Side-chain changes in a minibinder against a PQQ-dependent sugar dehydrogenase

The target is a PQQ-dependent sugar dehydrogenase from Alphaproteobacteria, possibly a single domain of it.

Target sequence: MNKIFSFLFLMLFACESYANSIIVGNLGSKIRGEVVSTFSYPWSFSFLNNDHLLVATKPGKIWLMDSSGSKIEVENMVSVEYGGQGGMGDVVPHPNYSENYNIYFSYITSDDGGKTRYAVVDRAILRDLSSPKLESRERIWEQFPAVIGKGHFSHRIAFGPKGSVQENKIFITSGDRQMQDPAQMWDTNFGKIVRLNDDGSVPQDNPFKNRGELAKTFWTTGHRNALGLAFDQKNQLWANEMGPRHGDELNLIVPGSNYGWPLVSEGNHYNGAVIPPHDTRPEFTSPVAYWVPTLAPSGLTFYFGNEFKEWQGQAFLGGLKGKSLVRLKFKDEQVIEEERFSWRVRVRDVEVQNSGSVWVIEDGSNARLIKFSSPN

Starting binder, 71 residues: DIYDDDDGGEEGLTKKEIRAGFANMYIIVLKRRTRNQLRELRENGGTLEQMRKVLRDARKELKQILAFYPD

The predicted pose of the binder on its target:
Amino acid sequence: MNKIFSFLFLMLFACESYANSIIVGNLGSKIRGEVVSTFSYPWSFSFLNNDHLLVATKPGKIWLMDSSGSKIEVENMVSVEYGGQGGMGDVVPHPNYSENYNIYFSYITSDDGGKTRYAVVDRAILRDLSSPKLESRERIWEQFPAVIGKGHFSHRIAFGPKGSVQENKIFITSGDRQMQDPAQMWDTNFGKIVRLNDDGSVPQDNPFKNRGELAKTFWTTGHRNALGLAFDQKNQLWANEMGPRHGDELNLIVPGSNYGWPLVSEGNHYNGAVIPPHDTRPEFTSPVAYWVPTLAPSGLTFYFGNEFKEWQGQAFLGGLKGKSLVRLKFKDEQVIEEERFSWRVRVRDVEVQNSGSVWVIEDGSNARLIKFSSPN
Amino acid sequence: DIYDDDDGGEEGLTKKEIRAGFANMYIIVLKRRTRNQLRELRENGGTLEQMRKVLRDARKELKQILAFYPD
């Protein structure tokens, strides 16, 4: 009787504490969480402006949500191949969305009824936010070839910052499709980060332009499954990717570099076989940070804002297996501090609002969209 | 043996089906490369012997793929 009464009290206290409470990171930082909405199997979200955001859900929907928490499905969507790790993926507005109304989104498609699958990126016009509907949809990128399996699509999208040398460039992560060796091949875009003009055409200054028809789109090679891709305040590109058994990575993305997968890793094969670490093959670019045990990193963003002044220029990323929001502090492109905020749930994506709040979306069937603000 | 925290990539597939998928990927890539090489030869005045060499090299690579993935 006392155990049952104590258990119910602890459950009520835990629920009340979470709903109205401050999350304390393992280094002592405090954030206040507010649940804004819930979604079923979200993969990504992005802010369109100060008052609107888009949420992509893996079964094939994009939701437009306003500041009141009201949400509406975007009409005229594509059909997607939902299953395993795949479905609808990233959704990102063009940096000039206020003028051109372009949004970009990734998803899985098939030409043979779902037997073989590949990731694609389309762009479309989303103009009327009171009655949102995709118009003028255009394919800009495709994974090649279509293969069996439902994993390692990656398909995170990042735009070059306005005013930078990467302005009007789009970067897309392309996973190895769980096939490993193609990450080192030139005749497939598996295991790559690609760089395109924002219309999908190939920039003439890409580092592998002489290596073949697909290779002219490559920015970097030797990747496994990069779910995070973002520019920092110095206009440098960063990616985080899932390792095999352990050895998830944070990489500084240098054009023309090879990150070594599957020839090197800071993890091992799931069957226990050893993979040589990066320090055995200096021709490959080592990660700036790696995780053993696994974090299973998801979305990645850099903090620009005034609400957490101490966090300017720092990274935030989600941890799926690690069930946390992760903050990274840098000095000279090296991680000097890692803090984890945990409320025991998988974090699927993270974004920073212009006002300086840090937003996350959880993973799963009842995933919460949470706004984190300074507790004062 | 290719699990990560986003499981489900190979769910419902036998080891034989996975191996066939690998072979099919390499064959698709080989076909595209061969087609592109032949098109370039036609557009640049390539000889019949040059085209035959492209096809011989492709047949050799196909045999190698099938030897590693016999199903």
């Amino acid at each position: 009787m006392n155990k049952i009464f104590s258990f119910l009290f602890l459950m009520l206290f835990a629920c009340e504490s979470y709903a109205n409470s401050i999350i304390v990171g393992n280094l002592g930082s405090k954030i206040r969480g507010e649940v804004v909405s819930t979604f079923s199997y979200p993969w990504s979200f992005s802010f369109l402006n100060n008052d609107h955001l888009l949420v992509a859900t893996k079964p094939g929907k994009i939701w437009l949500m306003d500041s009141s928490g009201s949400k509406i499905e975007v009409e005229n969507m594509v059909s997607v191949e939902y299953g395993g790790q795949g479905g609808m993926g990233d959704v990102v507005p063009h940096p000039n969305y206020s003028e051109n109304y372009n949004i970009y989104f990734s998803y899985i498609t098939s030409d043979d009824g779902g037997k073989t699958r590949y990731a694609v990126v389309d762009r479309a016009i989303l103009r009327d936010l009171s009655s949102p509907k995709l118009e003028s949809r255009e394919r800009i990128w495709e994974q090649f070839p279509a293969v069996i399996g439902k994993g390692h699509f990656s398909h995170r999208i990042a735009f070059g910052p306005k005013g930078s040398v990467q302005e009007n460039k789009i970067f897309i992560t392309s996973g190895d499709r769980q096939m490993q060796d193609p990450a080192q091949m030139w005749d497939t875009n598996f295991g790559k980060i690609v760089r395109l003009n924002d219309d999908g055409s190939v920039p003439q200054d890409n580092p592998f332009k002489n290596r073949g028809e697909l290779a002219k789109t490559f920015w970097t090679t030797g990747h496994r499954n990069a779910l995070g891709l973002a520019f920092d305040q110095k206009n440098q590109l960063w990616a985080n990717e899932m390792g095999p058994r352990h050895g998830d990575e944070l990489n500084l993305i240098v054009p023309g570099s090879n990150y070594g997968w599957p020839l090197v890793s800071e993890g091992n094969h799931y069957n226990g076989a050893v993979i040589p670490p990066h320090d055995t093959r200096p021709e490959f670019t080592s990660p700036v940070a790696y995780w053993v045990p696994t974090l299973a990193p998801s979305g990645l963003t850099f903090y620009f804002g005034n609400e957490f002044k101490e966090w300017q220029g720092q990274a935030f990323l989600g941890g799926l297996k690690g069930k946390s929001l992760v903050r990274l502090k840098f000095k000279d492109e090296q991680v000097i501090e890692e803090e984890r905020f945990s409320w025991r749930v998988r974090v699927r994506d993270v974004e920073v609002q212009n006002s300086g709040s840090v937003w996350v979306i959880e993973d799963g069937s009842n995933a919460r969209l949470i706004k984190f603000s300074s507790p004062n | 043996d290719i699990y990560d925290d986003d499981d489900g990539g190979e769910e419902g597939l036998t080891k034989k089906e996975i191996r066939a998928g690998f072979a099919n990927m390499y064959i698709i890539v080989l076909k595209r490369r061969t087609r592109n090489q032949l098109r370039e030869l036609r557009e640049n005045g390539g000889t019949l012997e040059q085209m035959r060499k492209v096809l011989r090299d492709a047949r050799k690579e196909l045999k190698q793929i099938l030897a590693f993935y016999p199903d």

The site consists mostly of loops. The binder's second helix lies across target Phe144, Pro145, Val147, Met179, Pro182 and Met185, a nonpolar surface accompanied by the acidic Asp187 and Glu213. The binder's acidic N-terminal stretch and first helix reach target Gln85, Lys150, Gln178 and Tyr270.

All structures and outcomes here come from computational prediction, and none has been confirmed by experiment. Each design is made from, and compared with, the best one so far, called the working design.

Design 1. What does Arg32Tyr do in the binder's second helix? Result: Predicted affinity increases, and this becomes the working design. Arginine lies against target Phe144 and Leu214 and forms a salt bridge with Glu213. Tyrosine gives up the bridge, keeps both nonpolar partners and adds target Asp187. The binder shifts, and its Gly8 backbone gains a hydrogen bond to target Gln178. An aromatic ring probably suits this partly greasy patch better than a flexible, charged chain.

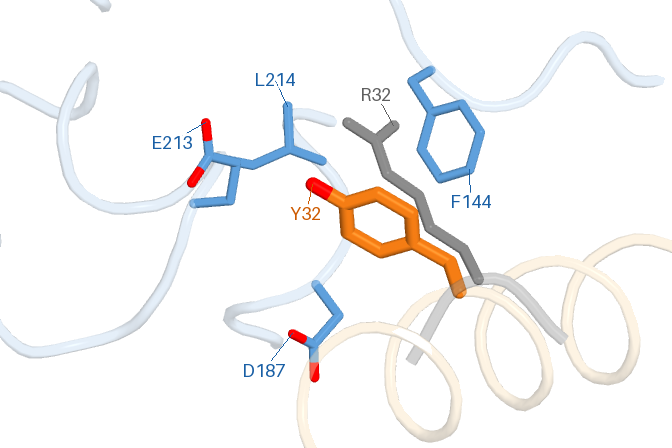
Arg32Tyr, with the old side chain gray, the new one orange, and target Phe144, Asp187, Glu213 and Leu214 blue. Here and below, any dashes link polar atoms that lie close in one sampled model; only those that persist from model to model count as bonds in the text.

Design 2. Does Ile2Leu matter in the binder's opening loop? Result: It scores about level with the working design and is not kept. Neither isomer holds a lasting contact with the target, so moving the branch point seems to have little to act on.

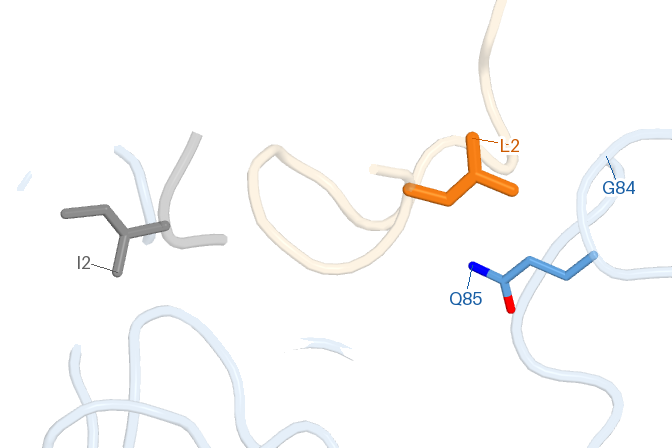
Ile2Leu near target Gly84 and Gln85, with the old binder laid onto the new pose.

Design 3. What about lengthening an acid in that loop with Asp4Glu? Result: Predicted affinity is essentially unchanged, so aspartate stays. Aspartate grazes target Ala296 and Lys321, while glutamate grazes Gln85. Binder Asp6 gains hydrogen bonds to target His152, but binder Asp5 approaches the like-charged target Asp363, and these effects may cancel.

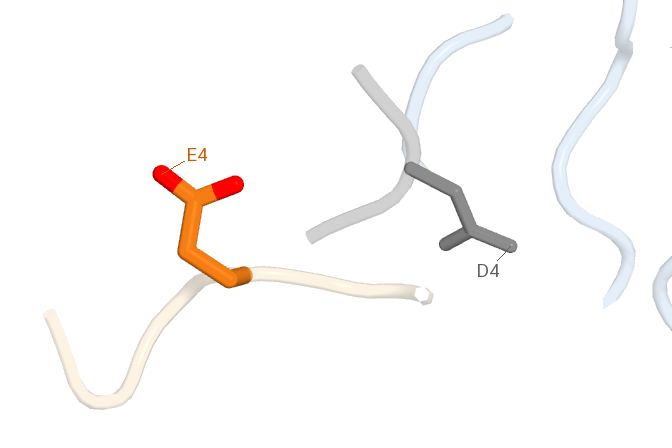
Asp4Glu, with the old binder superimposed on the new pose.

Design 4. How does the second helix respond to Tyr26Arg? Result: The design scores far below the working design and is dropped. Tyrosine rests on target Met185, whereas arginine finds no stable partner. The pose moves, and binder Tyr32 and Arg33 lose their packing against target Asp187. The ring's fit against methionine appears to help seat the helix.

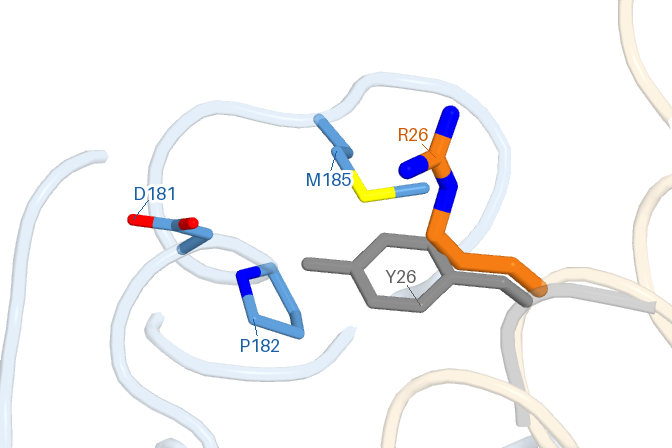
Tyr26Arg beside target Asp181, Pro182 and Met185.

Design 5. What follows from Asp7Gln/Val29Arg, one change in each of the first two helices? Result: Predicted affinity decreases sharply, and the pair is rejected. Beforehand, binder Asp7 contacts target Tyr270, and binder Val29 nestles among target Pro145, Met185 and Asp187. Afterward, the binder cannot be placed reliably. Crowding a long, charged chain into valine's space is a plausible cause, although this design cannot separate the two changes.

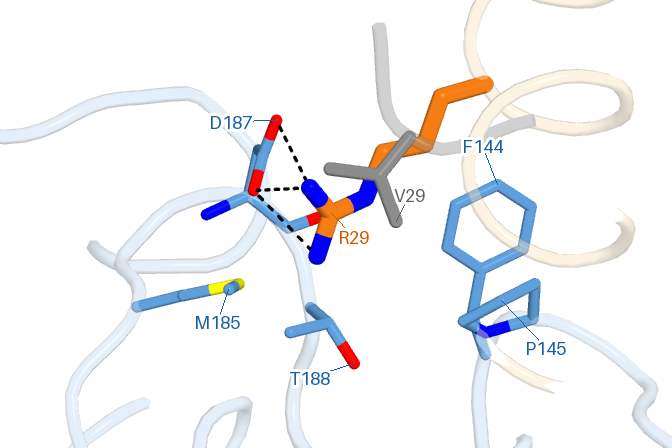
Val29Arg among target Phe144, Pro145, Met185, Asp187 and Thr188.

Design 6. With Phe22Met, can one nonpolar side chain stand in for another on the second helix? Result: Methionine scores far below phenylalanine, which stays. Both touch target Met179, and methionine also reaches Asp181. However, the binder shifts: its Asp7 gains contacts, including a salt bridge to target Arg348, while its Tyr32 leaves target Asp187 and Leu214. The rigid ring may hold the helix in place in a way that a flexible chain cannot.

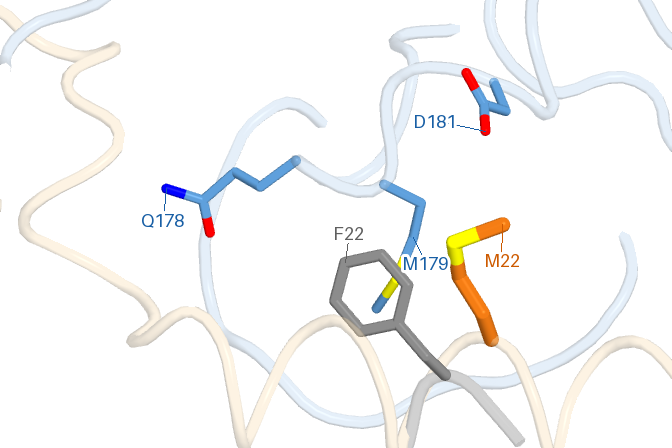
Phe22Met with target Gln178, Met179 and Asp181.

Design 7. How does Ile18Val/Asn36His fare, with both changes on the second helix? Result: There is a large decrease in predicted affinity, and neither is kept. Position 18 only brushes target Ile148 with either residue, while histidine lies more fully against target Glu213 than asparagine does. Binder Gly8 loses its backbone hydrogen bond to target Gln178. These modest differences do not explain so large a drop or show which change is responsible.

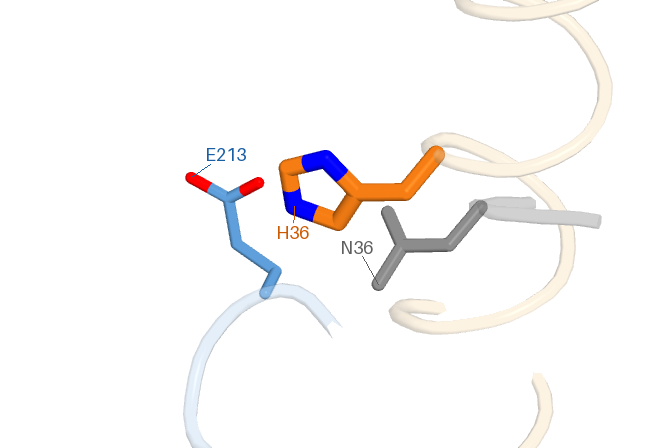
Asn36His next to target Glu213.

Design 8. What happens with Arg33Tyr, next to binder Tyr32? Result: It scores far below the working design and is discarded. Arginine both lies against target Asp187 and forms a salt bridge with it. With tyrosine, no trustworthy arrangement of the complex emerges. The charge pair is probably important, so the same substitution can have opposite effects at adjacent positions.

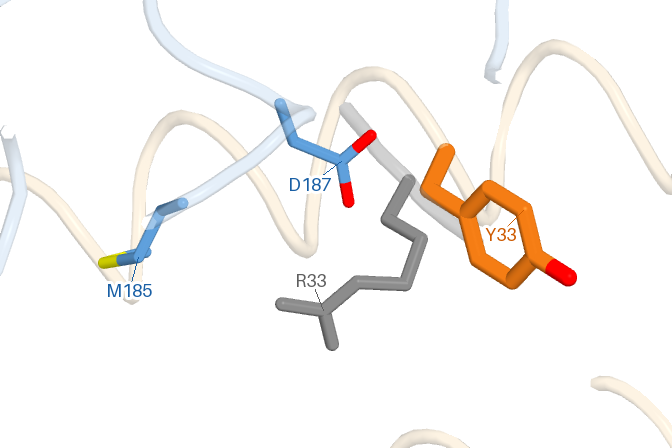
Arg33Tyr near target Met185 and Asp187.

Design 9. Does extra reach from Asp6Glu make a difference in the first helix? Result: The two score about the same, and aspartate remains. Aspartate skims target Gln85, His152 and Met242. Glutamate meets target Met242 and Leu320, makes a backbone hydrogen bond to Gln85 and pairs with Arg348. It also sits near target Asp363, where repulsion may offset those gains.

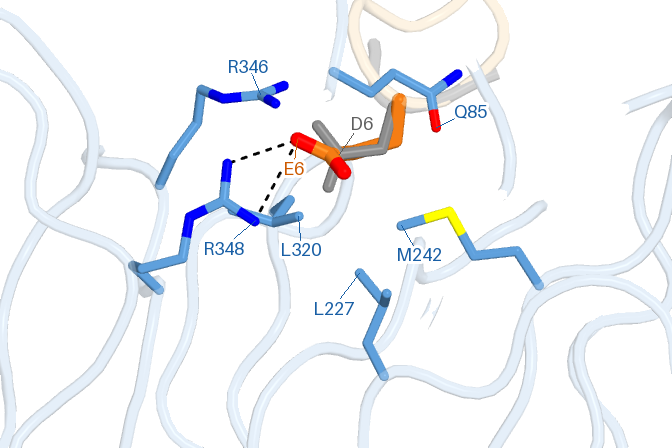
Asp6Glu amid target Gln85, Met242, Leu320, Arg346 and Arg348.

Design 10. What comes of Asp7Gln/Phe68Lys, in the first and third helices? Result: The pair scores above the working design, and both changes carry forward. Glutamine keeps aspartate's contact with target Tyr270 and adds a backbone hydrogen bond to Gln178. Lysine forms a salt bridge with target Asp181, where phenylalanine has no consistent partner. Binder Asp6 also gains hydrogen bonds to target His152 and Gln178. Either change could supply the benefit, but the tolerance of glutamine here points to Val29Arg as the likelier problem in design 5.

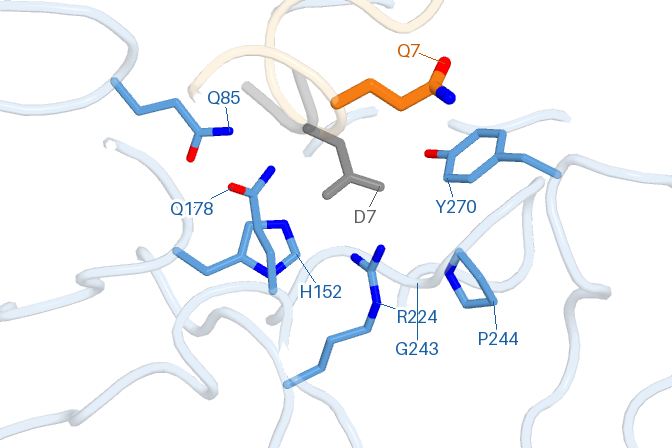
Asp7Gln with target Gln85, His152, Gln178, Arg224 and Tyr270.

Design 11. What if Glu17Asp shortens an acid on the second helix? Result: Predicted affinity holds roughly steady, and glutamate stays. Both acids make only glancing contact with target Ile148, so length appears unimportant. Binder Asp6 picks up a contact with target Tyr270 without evident benefit.

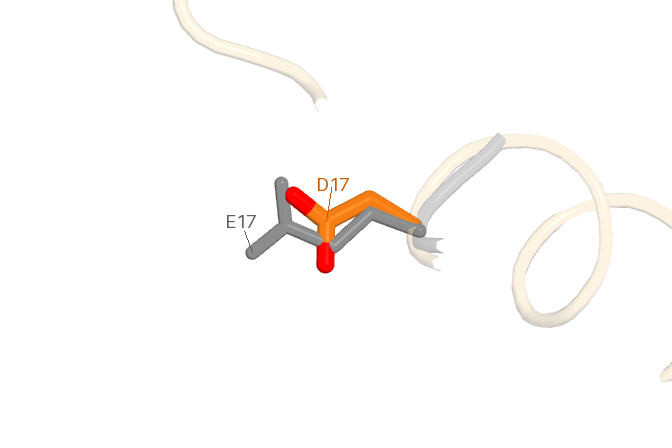
A close view of Glu17Asp on the binder.

Design 12. And what if Glu17Leu makes that position nonpolar? Result: Predicted affinity decreases steeply, and the change is set aside. Leucine, like glutamate, hardly reaches target Ile148, so local contacts offer no explanation. Farther away, binder Asp6 loses hydrogen bonds to target Gln85 and His152. Since aspartate is tolerated at position 17, charge or polarity there may matter indirectly.

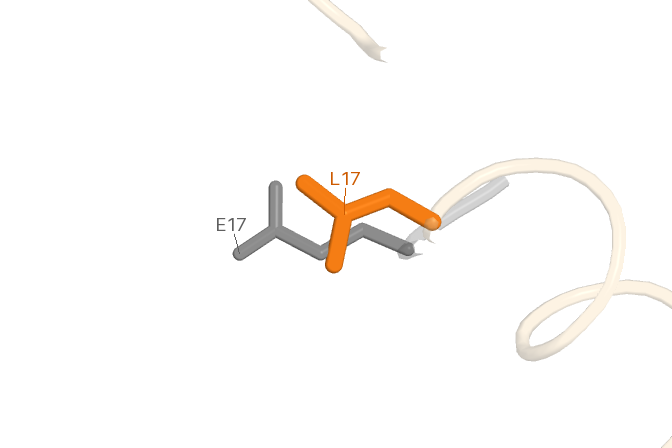
A close view of Glu17Leu on the binder.

Design 13. How does the loop after the first helix take Glu10Trp? Result: Predicted affinity increases, and tryptophan joins the working design. Glutamate scarcely meets target Gln178, whereas tryptophan spreads across Ile148, Gly149 and Gln178. Its broad ring plausibly covers loop surface that the acid leaves exposed. Binder Val29 also gains contact with target Thr188, and binder Arg39 forms a salt bridge with target Glu213.

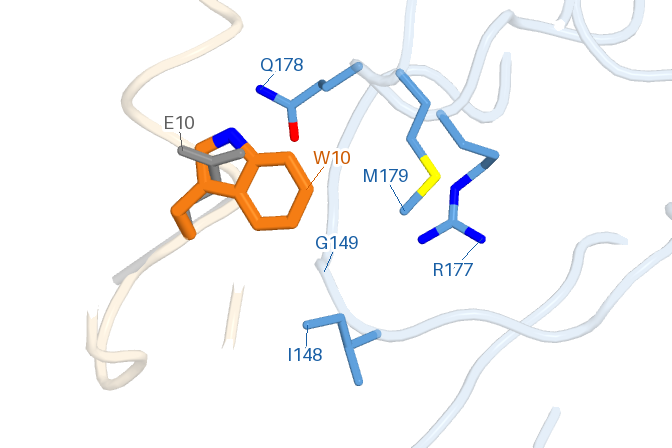
Glu10Trp beside target Ile148, Gly149, Arg177, Gln178 and Met179.

Design 14. What does a negative charge from Ile2Asp do in the opening loop? Result: It scores on a par with the working design and is not adopted. Isoleucine has no persistent partner, and aspartate comes only marginally within reach of target Thr294 and Lys321. The bridge from binder Arg39 to target Glu213 disappears at little apparent cost.

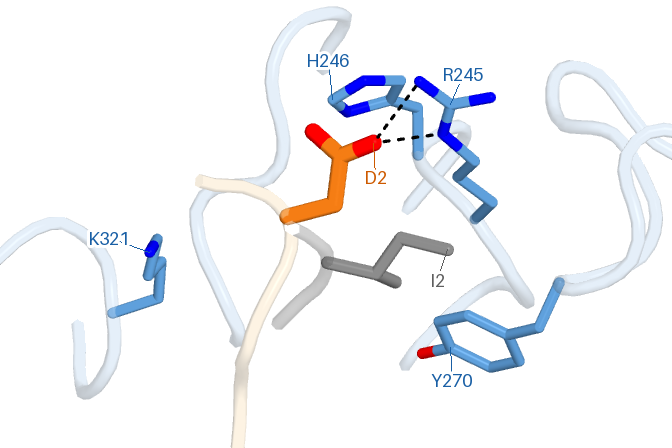
Ile2Asp near target Arg245, His246, Tyr270 and Lys321.

Design 15. Does the branching altered by Leu13Ile count in the loop before the second helix? Result: Predicted affinity barely moves, so leucine is retained. Both side chains lean on target Ile148, which seems to accept either nonpolar shape.

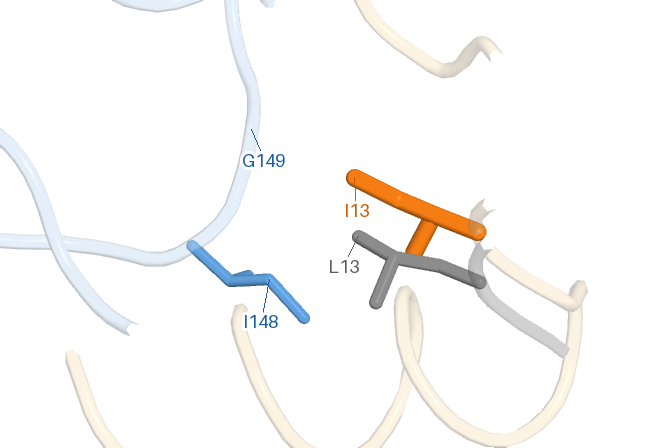
Leu13Ile alongside target Ile148 and Gly149.

Design 16. What is the effect of Tyr3Gln in the opening loop? Result: The design scores about the same, and tyrosine stays. Its faint contacts with target Tyr270, Thr294, Lys321 and Arg346 vanish with glutamine, as does the bridge from binder Arg39 to target Glu213. This suggests that none of them contributes much.

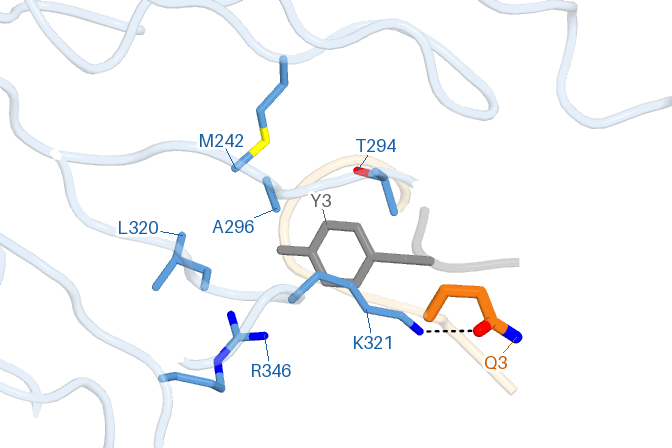
Tyr3Gln with target Met242, Thr294, Ala296, Leu320, Lys321 and Arg346.

The best overall is design 13, which carries Asp7Gln/Glu10Trp/Arg32Tyr/Phe68Lys. It scores far above the start, and its interface is predicted with confidence.

Final sequence: DIYDDDQGGWEGLTKKEIRAGFANMYIIVLKYRTRNQLRELRENGGTLEQMRKVLRDARKELKQILAKYPD

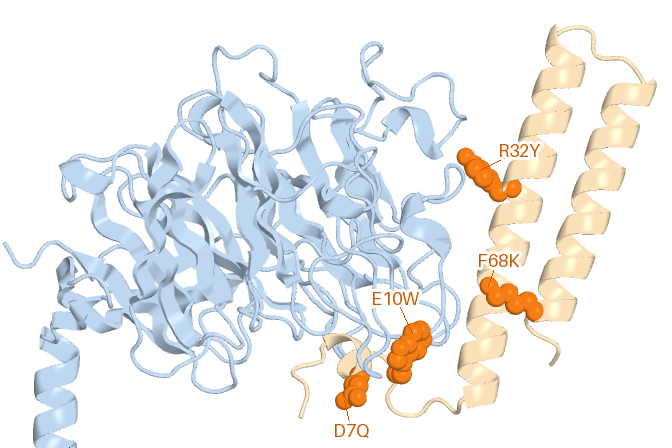
The whole final complex, with the target pale blue, the binder pale orange and the side chains that differ from the start as orange spheres.

What, then, does this target want? The predictions favor a second helix with a closely fitted, largely nonpolar face: aromatic rings at binder positions 22, 26 and 32, against target Met179, Met185 and the Phe144 and Leu214 patch respectively, and probably a compact residue at 29. Binder Met25 and Ile28 complete that face, though neither is varied. A positive charge at binder position 33, facing target Asp187, is also favored.

Beyond that helix, the predictions favor tryptophan at binder position 10 and accept either leucine or isoleucine at 13, all against target Ile148. Binder Asp5, Asp6 and Gly9 supply hydrogen bonds, and Asp6 pairs with target Arg224. Binder Gln7 and Lys68 are favored as a pair, although neither is among the final model's main contacts, while positions 2 to 4 tolerate every change tried. The choices to avoid are removing the rings at 22 or 26, losing the charge at 33, placing leucine at 17, combining Ile18Val/Asn36His and, most likely, putting arginine at 29.